Nanobody mutations at a charged surface of an Sm domain-containing protein

This site on an Sm domain-containing protein from Powellomycetaceae asks a binder to satisfy both kinds of charge while covering a small nonpolar patch. Its strands display arginines and a lysine among hydrophobic side chains, and an adjoining loop is acidic. Structures and changes in binding are computed here, and none has been measured.

Target sequence: MAQTWRTEKLQSMLNQRIRISITDGRVFIGYFMCIDKGRNVILASTEEFKDDERRFVGLIMIPGAHLTKVEVEAESQYM

Starting nanobody: DVQLQASGGGSVQAGGSLRLSCVASQNISSFVFMGWYRQVPGSQRERVALIREDGTKYAGSVEGRFTISRDNAKNSIYLQMNNLKPEDSAVYYCRAMLSDDYWGQGTQVTVSS

This is the structural model for those sequences.
Amino acid sequence: MAQTWRTEKLQSMLNQRIRISITDGRVFIGYFMCIDKGRNVILASTEEFKDDERRFVGLIMIPGAHLTKVEVEAESQYM
Amino acid sequence: DVQLQASGGGSVQAGGSLRLSCVASQNISSFVFMGWYRQVPGSQRERVALIREDGTKYAGSVEGRFTISRDNAKNSIYLQMNNLKPEDSAVYYCRAMLSDDYWGQGTQVTVSS
């Protein structure tokens, strides 16, 4: 199988809070729920960052082709 | 908790320069963005400059005169303000955003003609 190193890296982050940057410059931070069979990333409890605006978008699907960067989000104080 | 400390404001004649500094209490590399905003009493805060990993953006009224920069080692961002005009007079606030929205206490810039 052709190497899909981004998919393998994402799978290691399941159920973690992750930060995803996409090609149009937006950033999404949410909980990584799954990758569907169309290679779309499903995030829950997600916030969208566009320029200096942040909005809650809830459950979203991000096409894998749009990903430019994926990171495990640094621990914030939610405990 | 994240705290932002803004400084560098003051009084200057039109045409002059000032450099604002904003120091964060923790690493700034984790913020989605940081930026500078300004507010004149009775108006909403106006976006002045943003800095993100992928670049910078400026309000049209300050482009070419103001430069935002970042020093990760000092957990700081800066705003170099050149060719200042009286309409630049305001309280300048730094901002950082991640899961929460963090604002500095502001620093006054006064430009006299």

Numbering is sequential along each chain and follows no antibody scheme. Initially, the nanobody's Tyr37, Arg47, Lys57 and Arg95 make polar contacts with the target's Asp51–Asp52 loop, while its Val32 and Met97 meet the target's Phe49. All mutations are in the nanobody, and each mutant is compared with the working design, the best so far.

Leu98→Asp, in CDR3, leaves predicted binding about the same and is not kept. The position's hydrogen bond to the target's Arg54 comes from the backbone and survives. The nanobody's Ser99 gains hydrogen bonds to the target's Arg17 and Glu47, with no net benefit.

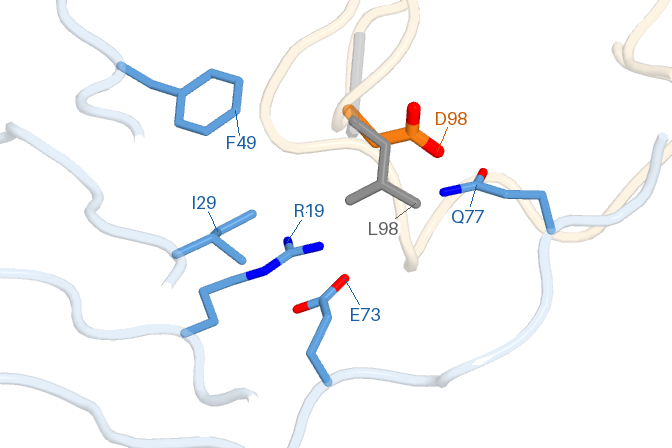
Leu98→Asp near the target's Arg19, Phe49 and Glu73, with the old side chain gray, the new one orange and target residues blue. Dashes in these pictures mark polar contacts in a single prediction; the text counts only contacts that most of the models share.

Phe31→Arg, in CDR1, ranks lower. The phenylalanine only grazes the target's Arg19, and the mutant cannot be placed reliably. Repulsion between the arginines is possible, but there are no dependable contacts to show it.

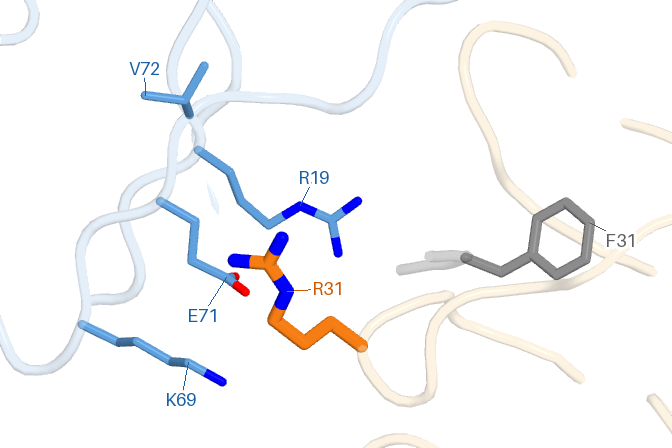
Phe31→Arg laid onto the earlier design's pose, near the target's Arg19, Lys69 and Glu71.

Phe33→Val gives a predicted gain and becomes the working design. The CDR1 ring rested against the target's Asp52, whereas valine just brushes Asp51 and Asp52. The nanobody's Met97 now reaches that Asp52, and its Ser99 bonds to the target's Arg17 and Glu47. Removing bulk may let CDR3 settle closer.

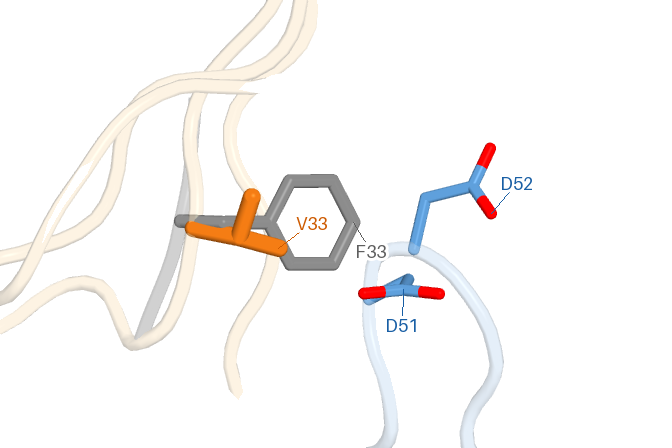
Phe33→Val beside the target's Asp51 and Asp52.

Leu98→Thr with Asp100→Gln ranks higher, and both CDR3 mutations are carried forward. Threonine keeps the backbone bond to the target's Arg54 and adds a hydrogen bond to its Glu73. Position 100 remains marginal to that arginine, which loses a salt bridge with the nanobody's Asp101. Neither mutation can be credited separately.

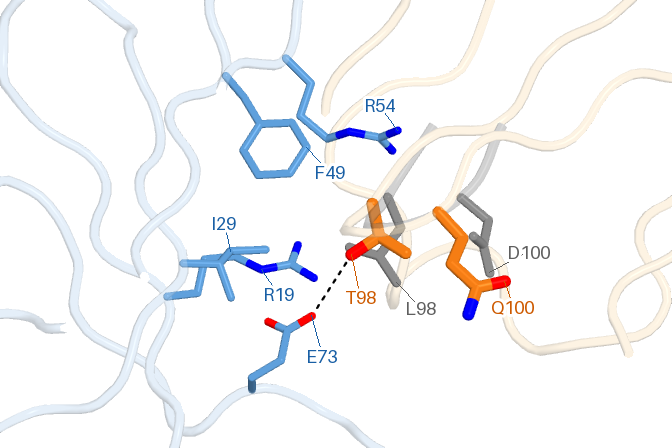
Leu98→Thr and Asp100→Gln with the target's Phe49, Arg54 and Glu73.

With Ser30→Lys and Thr98→Ser, predicted binding is essentially unchanged, and the pair is set aside. Both positions retain their backbone hydrogen bonds, to the target's Arg19 and Arg54 respectively. The bond to the target's Glu73 disappears, which suggests that it contributes little.

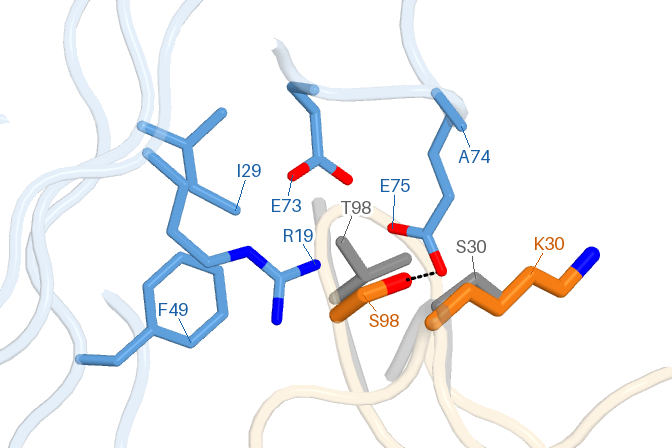
Ser30→Lys and Thr98→Ser near the target's Arg19, Phe49 and Glu73.

Phe31→Trp produces a large predicted loss. A faint contact with the target's Arg19 gives way to a complex too uncertain to interpret. Since both a charged and an aromatic replacement rank lower, phenylalanine may help shape CDR1, though the contacts do not establish this.

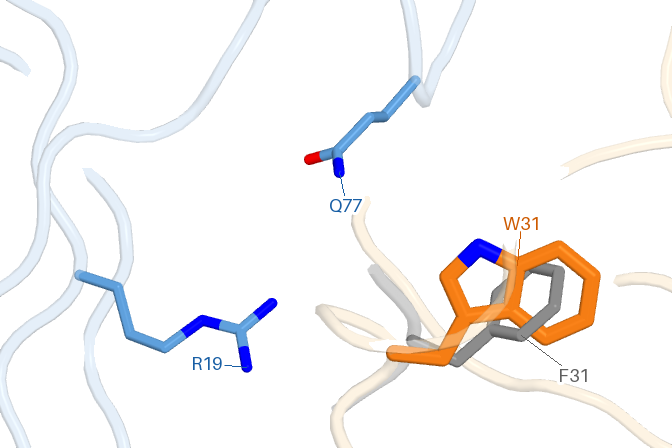
Phe31→Trp near the target's Arg19 and Gln77.

Thr98→Val ranks level with the working design, which stays as it is. Valine resembles threonine in shape but lacks the hydroxyl, so the bond to the target's Glu73 goes while the backbone bond to Arg54 remains. The nanobody's Tyr37 also loses packing against the target's Asp52. The hydroxyl again appears dispensable.

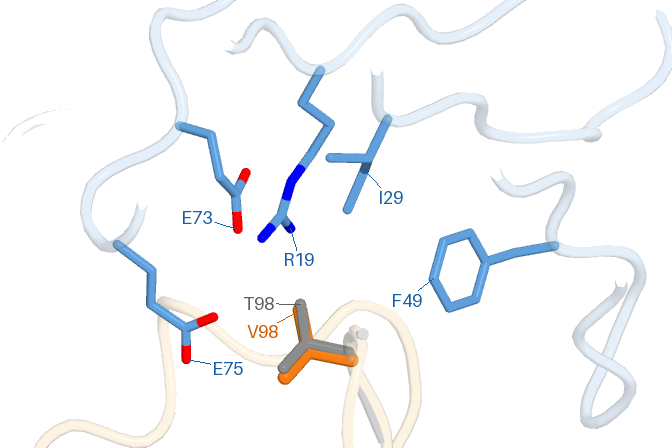
Thr98→Val near the target's Ile29, Phe49 and Glu73.

Asp101→Trp is predicted to bind far more weakly. This CDR3 aspartate lies at the edge of contact with the target's Arg54, and the mutant has no trustworthy placement. Lost charge complementarity or added bulk could be responsible.

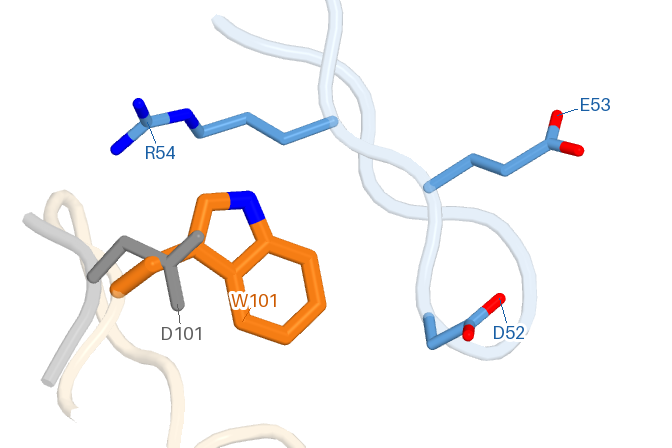
Asp101→Trp near the target's Asp52, Glu53 and Arg54.

Met97→Leu improves predicted binding and joins the working design. Both side chains lie against the target's Phe49, Asp52 and Arg54, and the nanobody's Tyr37 loses its packing against that aspartate. The contacts do not explain the gain, although branched, less flexible leucine may fit the same space at lower entropic cost.

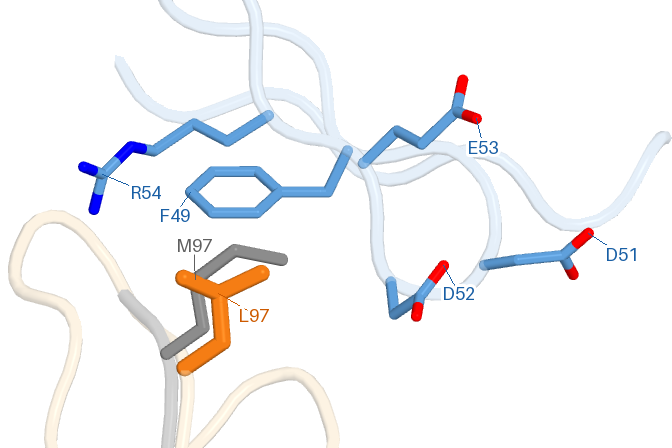
Met97→Leu against the target's Phe49, Asp52 and Arg54.

Ser30→Arg makes no appreciable difference to predicted binding and is dropped. As with lysine, the backbone hydrogen bond to the target's Arg19 persists, so this CDR1 position seems indifferent to a long basic side chain.

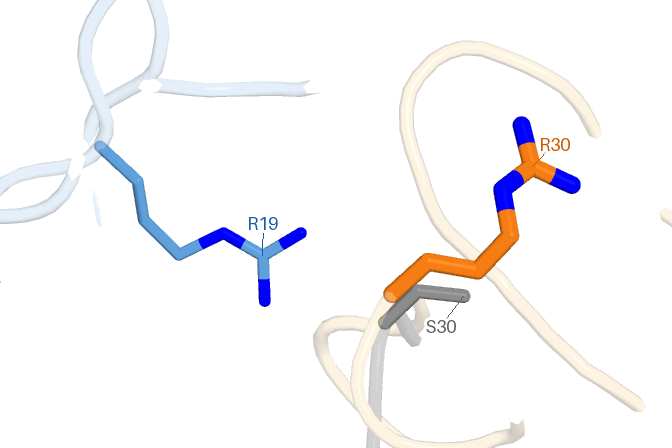
Ser30→Arg beside the target's Arg19.

Leu50→Ile with Glu53→Asp, both in CDR2, ranks about the same and is not adopted. Isoleucine covers the target's Asp51 and Asp52 as leucine did, and the nanobody's Val33 gains contact with the latter. The shorter acid at 53 gives up the salt bridge to the target's Lys69. Opposing effects could be cancelling.

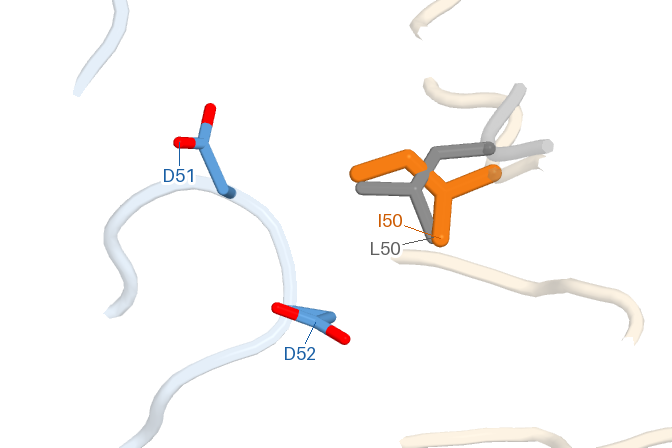
Leu50→Ile, from the mutant that also carries Glu53→Asp, beside the target's Asp51 and Asp52.

Predicted binding holds steady with Ser29→Leu, which is not retained. Either CDR1 side chain is almost out of reach of the target's Arg19, so the added hydrophobic surface probably finds nothing to cover.

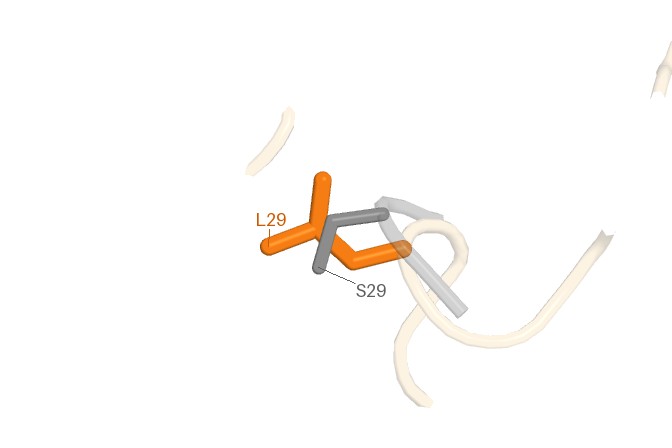
Ser29→Leu, with no target residue close enough to be drawn.

Leu50→Ile with Asp54→Ser is predicted to bind more tightly and becomes the working design. Isoleucine preserves the packing against the target's Asp51 and Asp52. Serine skims the target's Gly25, where aspartate had no stable contact. The nanobody's Arg52 exchanges a hydrogen bond to that glycine's backbone for a salt bridge with the target's Asp51. Removing a neighbouring acid may free the arginine, but neither mutation is tested alone.

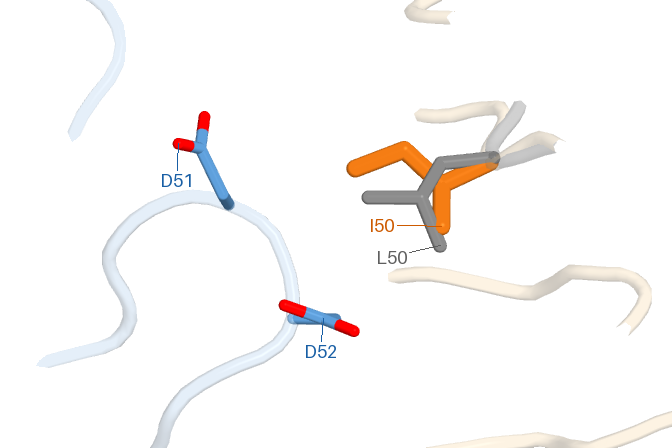
Leu50→Ile, from the mutant that also carries Asp54→Ser, beside the target's Asp51 and Asp52.

Thr98→Glu reduces predicted binding. The backbone bond to the target's Arg54 holds, but the nanobody's Leu97 loses contact with the target's Asp52, and its Ser99 loses the bond to the target's Glu47. Aspartate was tolerated here in the starting design, so charge alone is an unlikely explanation. The longer acid may displace CDR3.

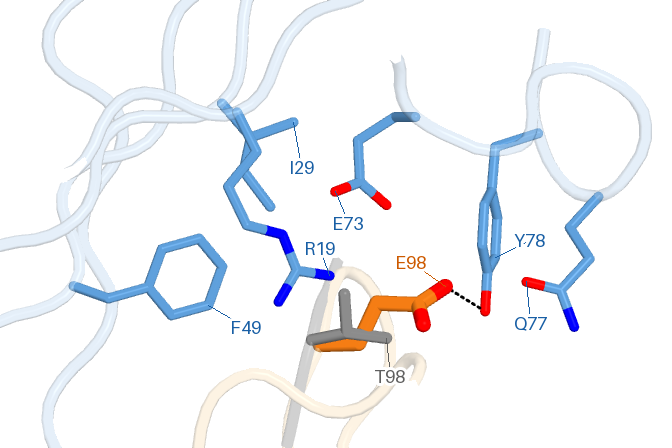
Thr98→Glu near the target's Arg19, Phe49 and Glu73.

Leu97→Asp also ranks lower. Aspartate forms a salt bridge with the target's Arg54 but abandons its Phe49 and Asp52. The nanobody's Ser99 loses its bonds to the target's Arg17 and Glu47, while its Arg52 gains contacts with the target's Gly25 and Asp51. The new ion pair apparently cannot repay the lost nonpolar packing and hydrogen bonds.

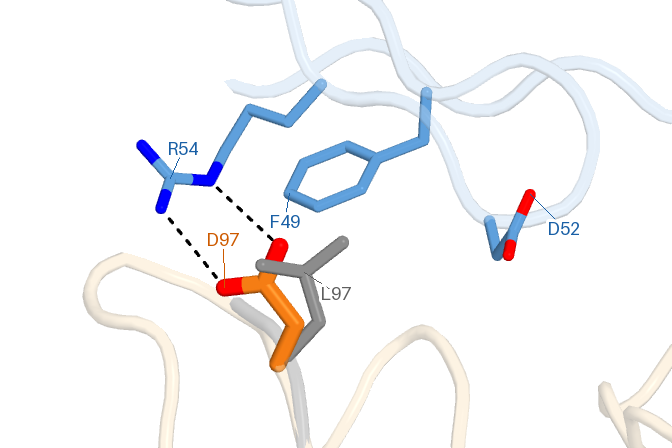
Leu97→Asp beside the target's Phe49, Asp52 and Arg54.

A predicted loss follows Ile50→Val. One carbon shorter, valine still meets the target's Asp52 but no longer its Asp51. The nanobody's Arg52 moves against that Asp51, and its Leu97 leaves the target's Asp52. Spanning both aspartates seems to require the larger side chain.

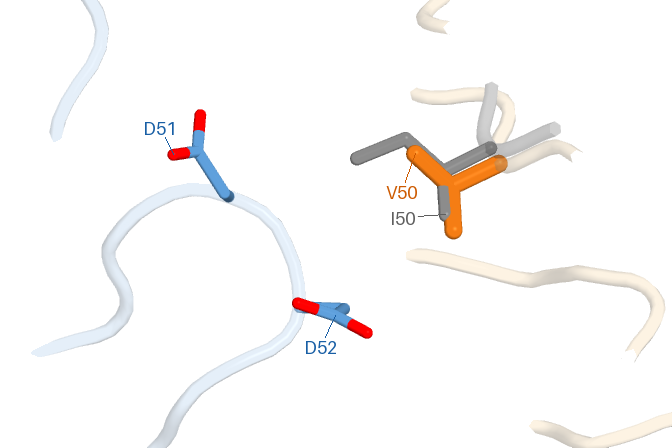
Ile50→Val beside the target's Asp51 and Asp52.

Gln26→Glu leaves the ranking effectively unchanged and is not kept. Neither residue at this CDR1 position makes lasting contact with the target, so the new charge probably stays in solvent.

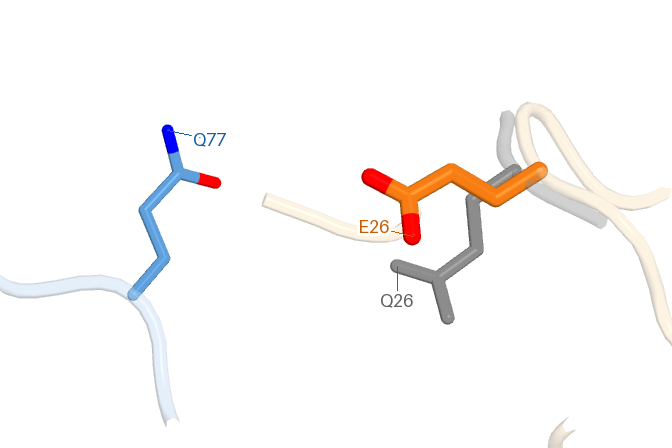
Gln26→Glu near the target's Gln77.

Val32→Leu with Ser54→Lys ranks far lower. Leucine keeps valine's contacts with the target's Val27 and Phe49 and adds Arg19. Lysine lies against the target's Gly25 and bonds to its Asp24 backbone. In CDR3, however, Thr98 loses its backbone bond to the target's Arg54, and Ser99 its bonds to the target's Arg17 and Glu47. Either larger side chain might tilt the nanobody away from these partners.

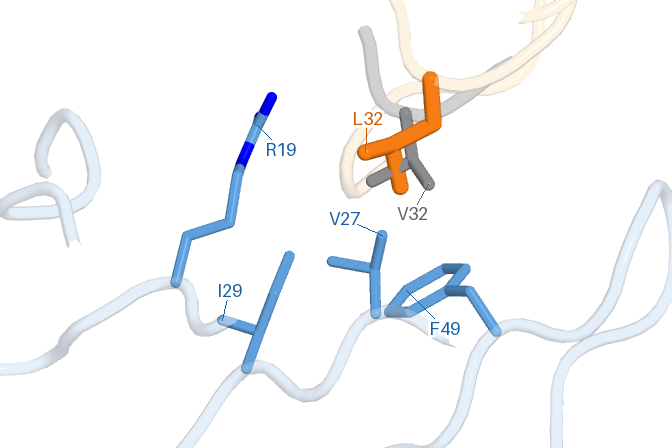
Val32→Leu, from the mutant that also carries Ser54→Lys, against the target's Arg19, Val27 and Phe49.

The best design carries Phe33→Val, Leu50→Ile, Asp54→Ser, Met97→Leu, Leu98→Thr and Asp100→Gln. It ranks far higher than the starting nanobody, and its interface is predicted with moderate confidence.

Final nanobody: DVQLQASGGGSVQAGGSLRLSCVASQNISSFVVMGWYRQVPGSQRERVAIIRESGTKYAGSVEGRFTISRDNAKNSIYLQMNNLKPEDSAVYYCRALTSQDYWGQGTQVTVSS

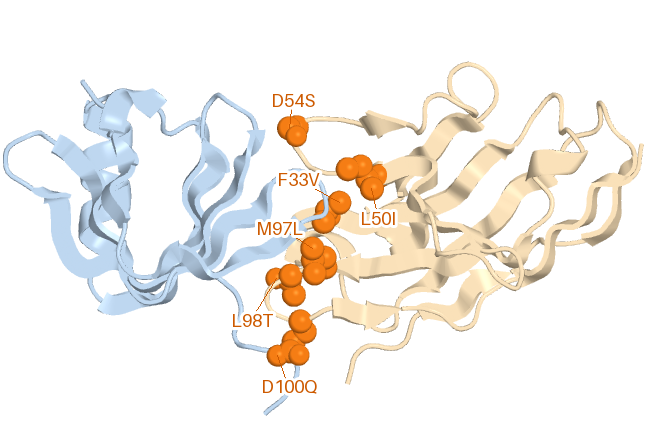
The final complex, with the target pale blue, the nanobody pale orange and side chains that differ from the start as orange spheres.

The predictions favor a binder that surrounds the target's acidic loop with polar and basic groups, here Tyr37, Arg47, Arg52, Lys57 and Arg95, although these were never varied. Aliphatic side chains supply the packing: isoleucine or leucine at 50 across the loop, leucine at 97 and valine at 32 on the target's Phe49, and valine in preference to phenylalanine at 33. The nanobody's Ser99 bonds to the target's Arg17, Glu47 and Arg54, and its Glu53 pairs with the target's Lys69. Positions 30 and 98 bond through the backbone and accept several side chains.

The predictions also favor keeping the nanobody's Phe31 and Asp101, and avoiding aspartate at 97, glutamate at 98, valine at 50 and the combined enlargement of 32 and 54. New contacts appear to be worth little when they cost CDR3 its hold on the target.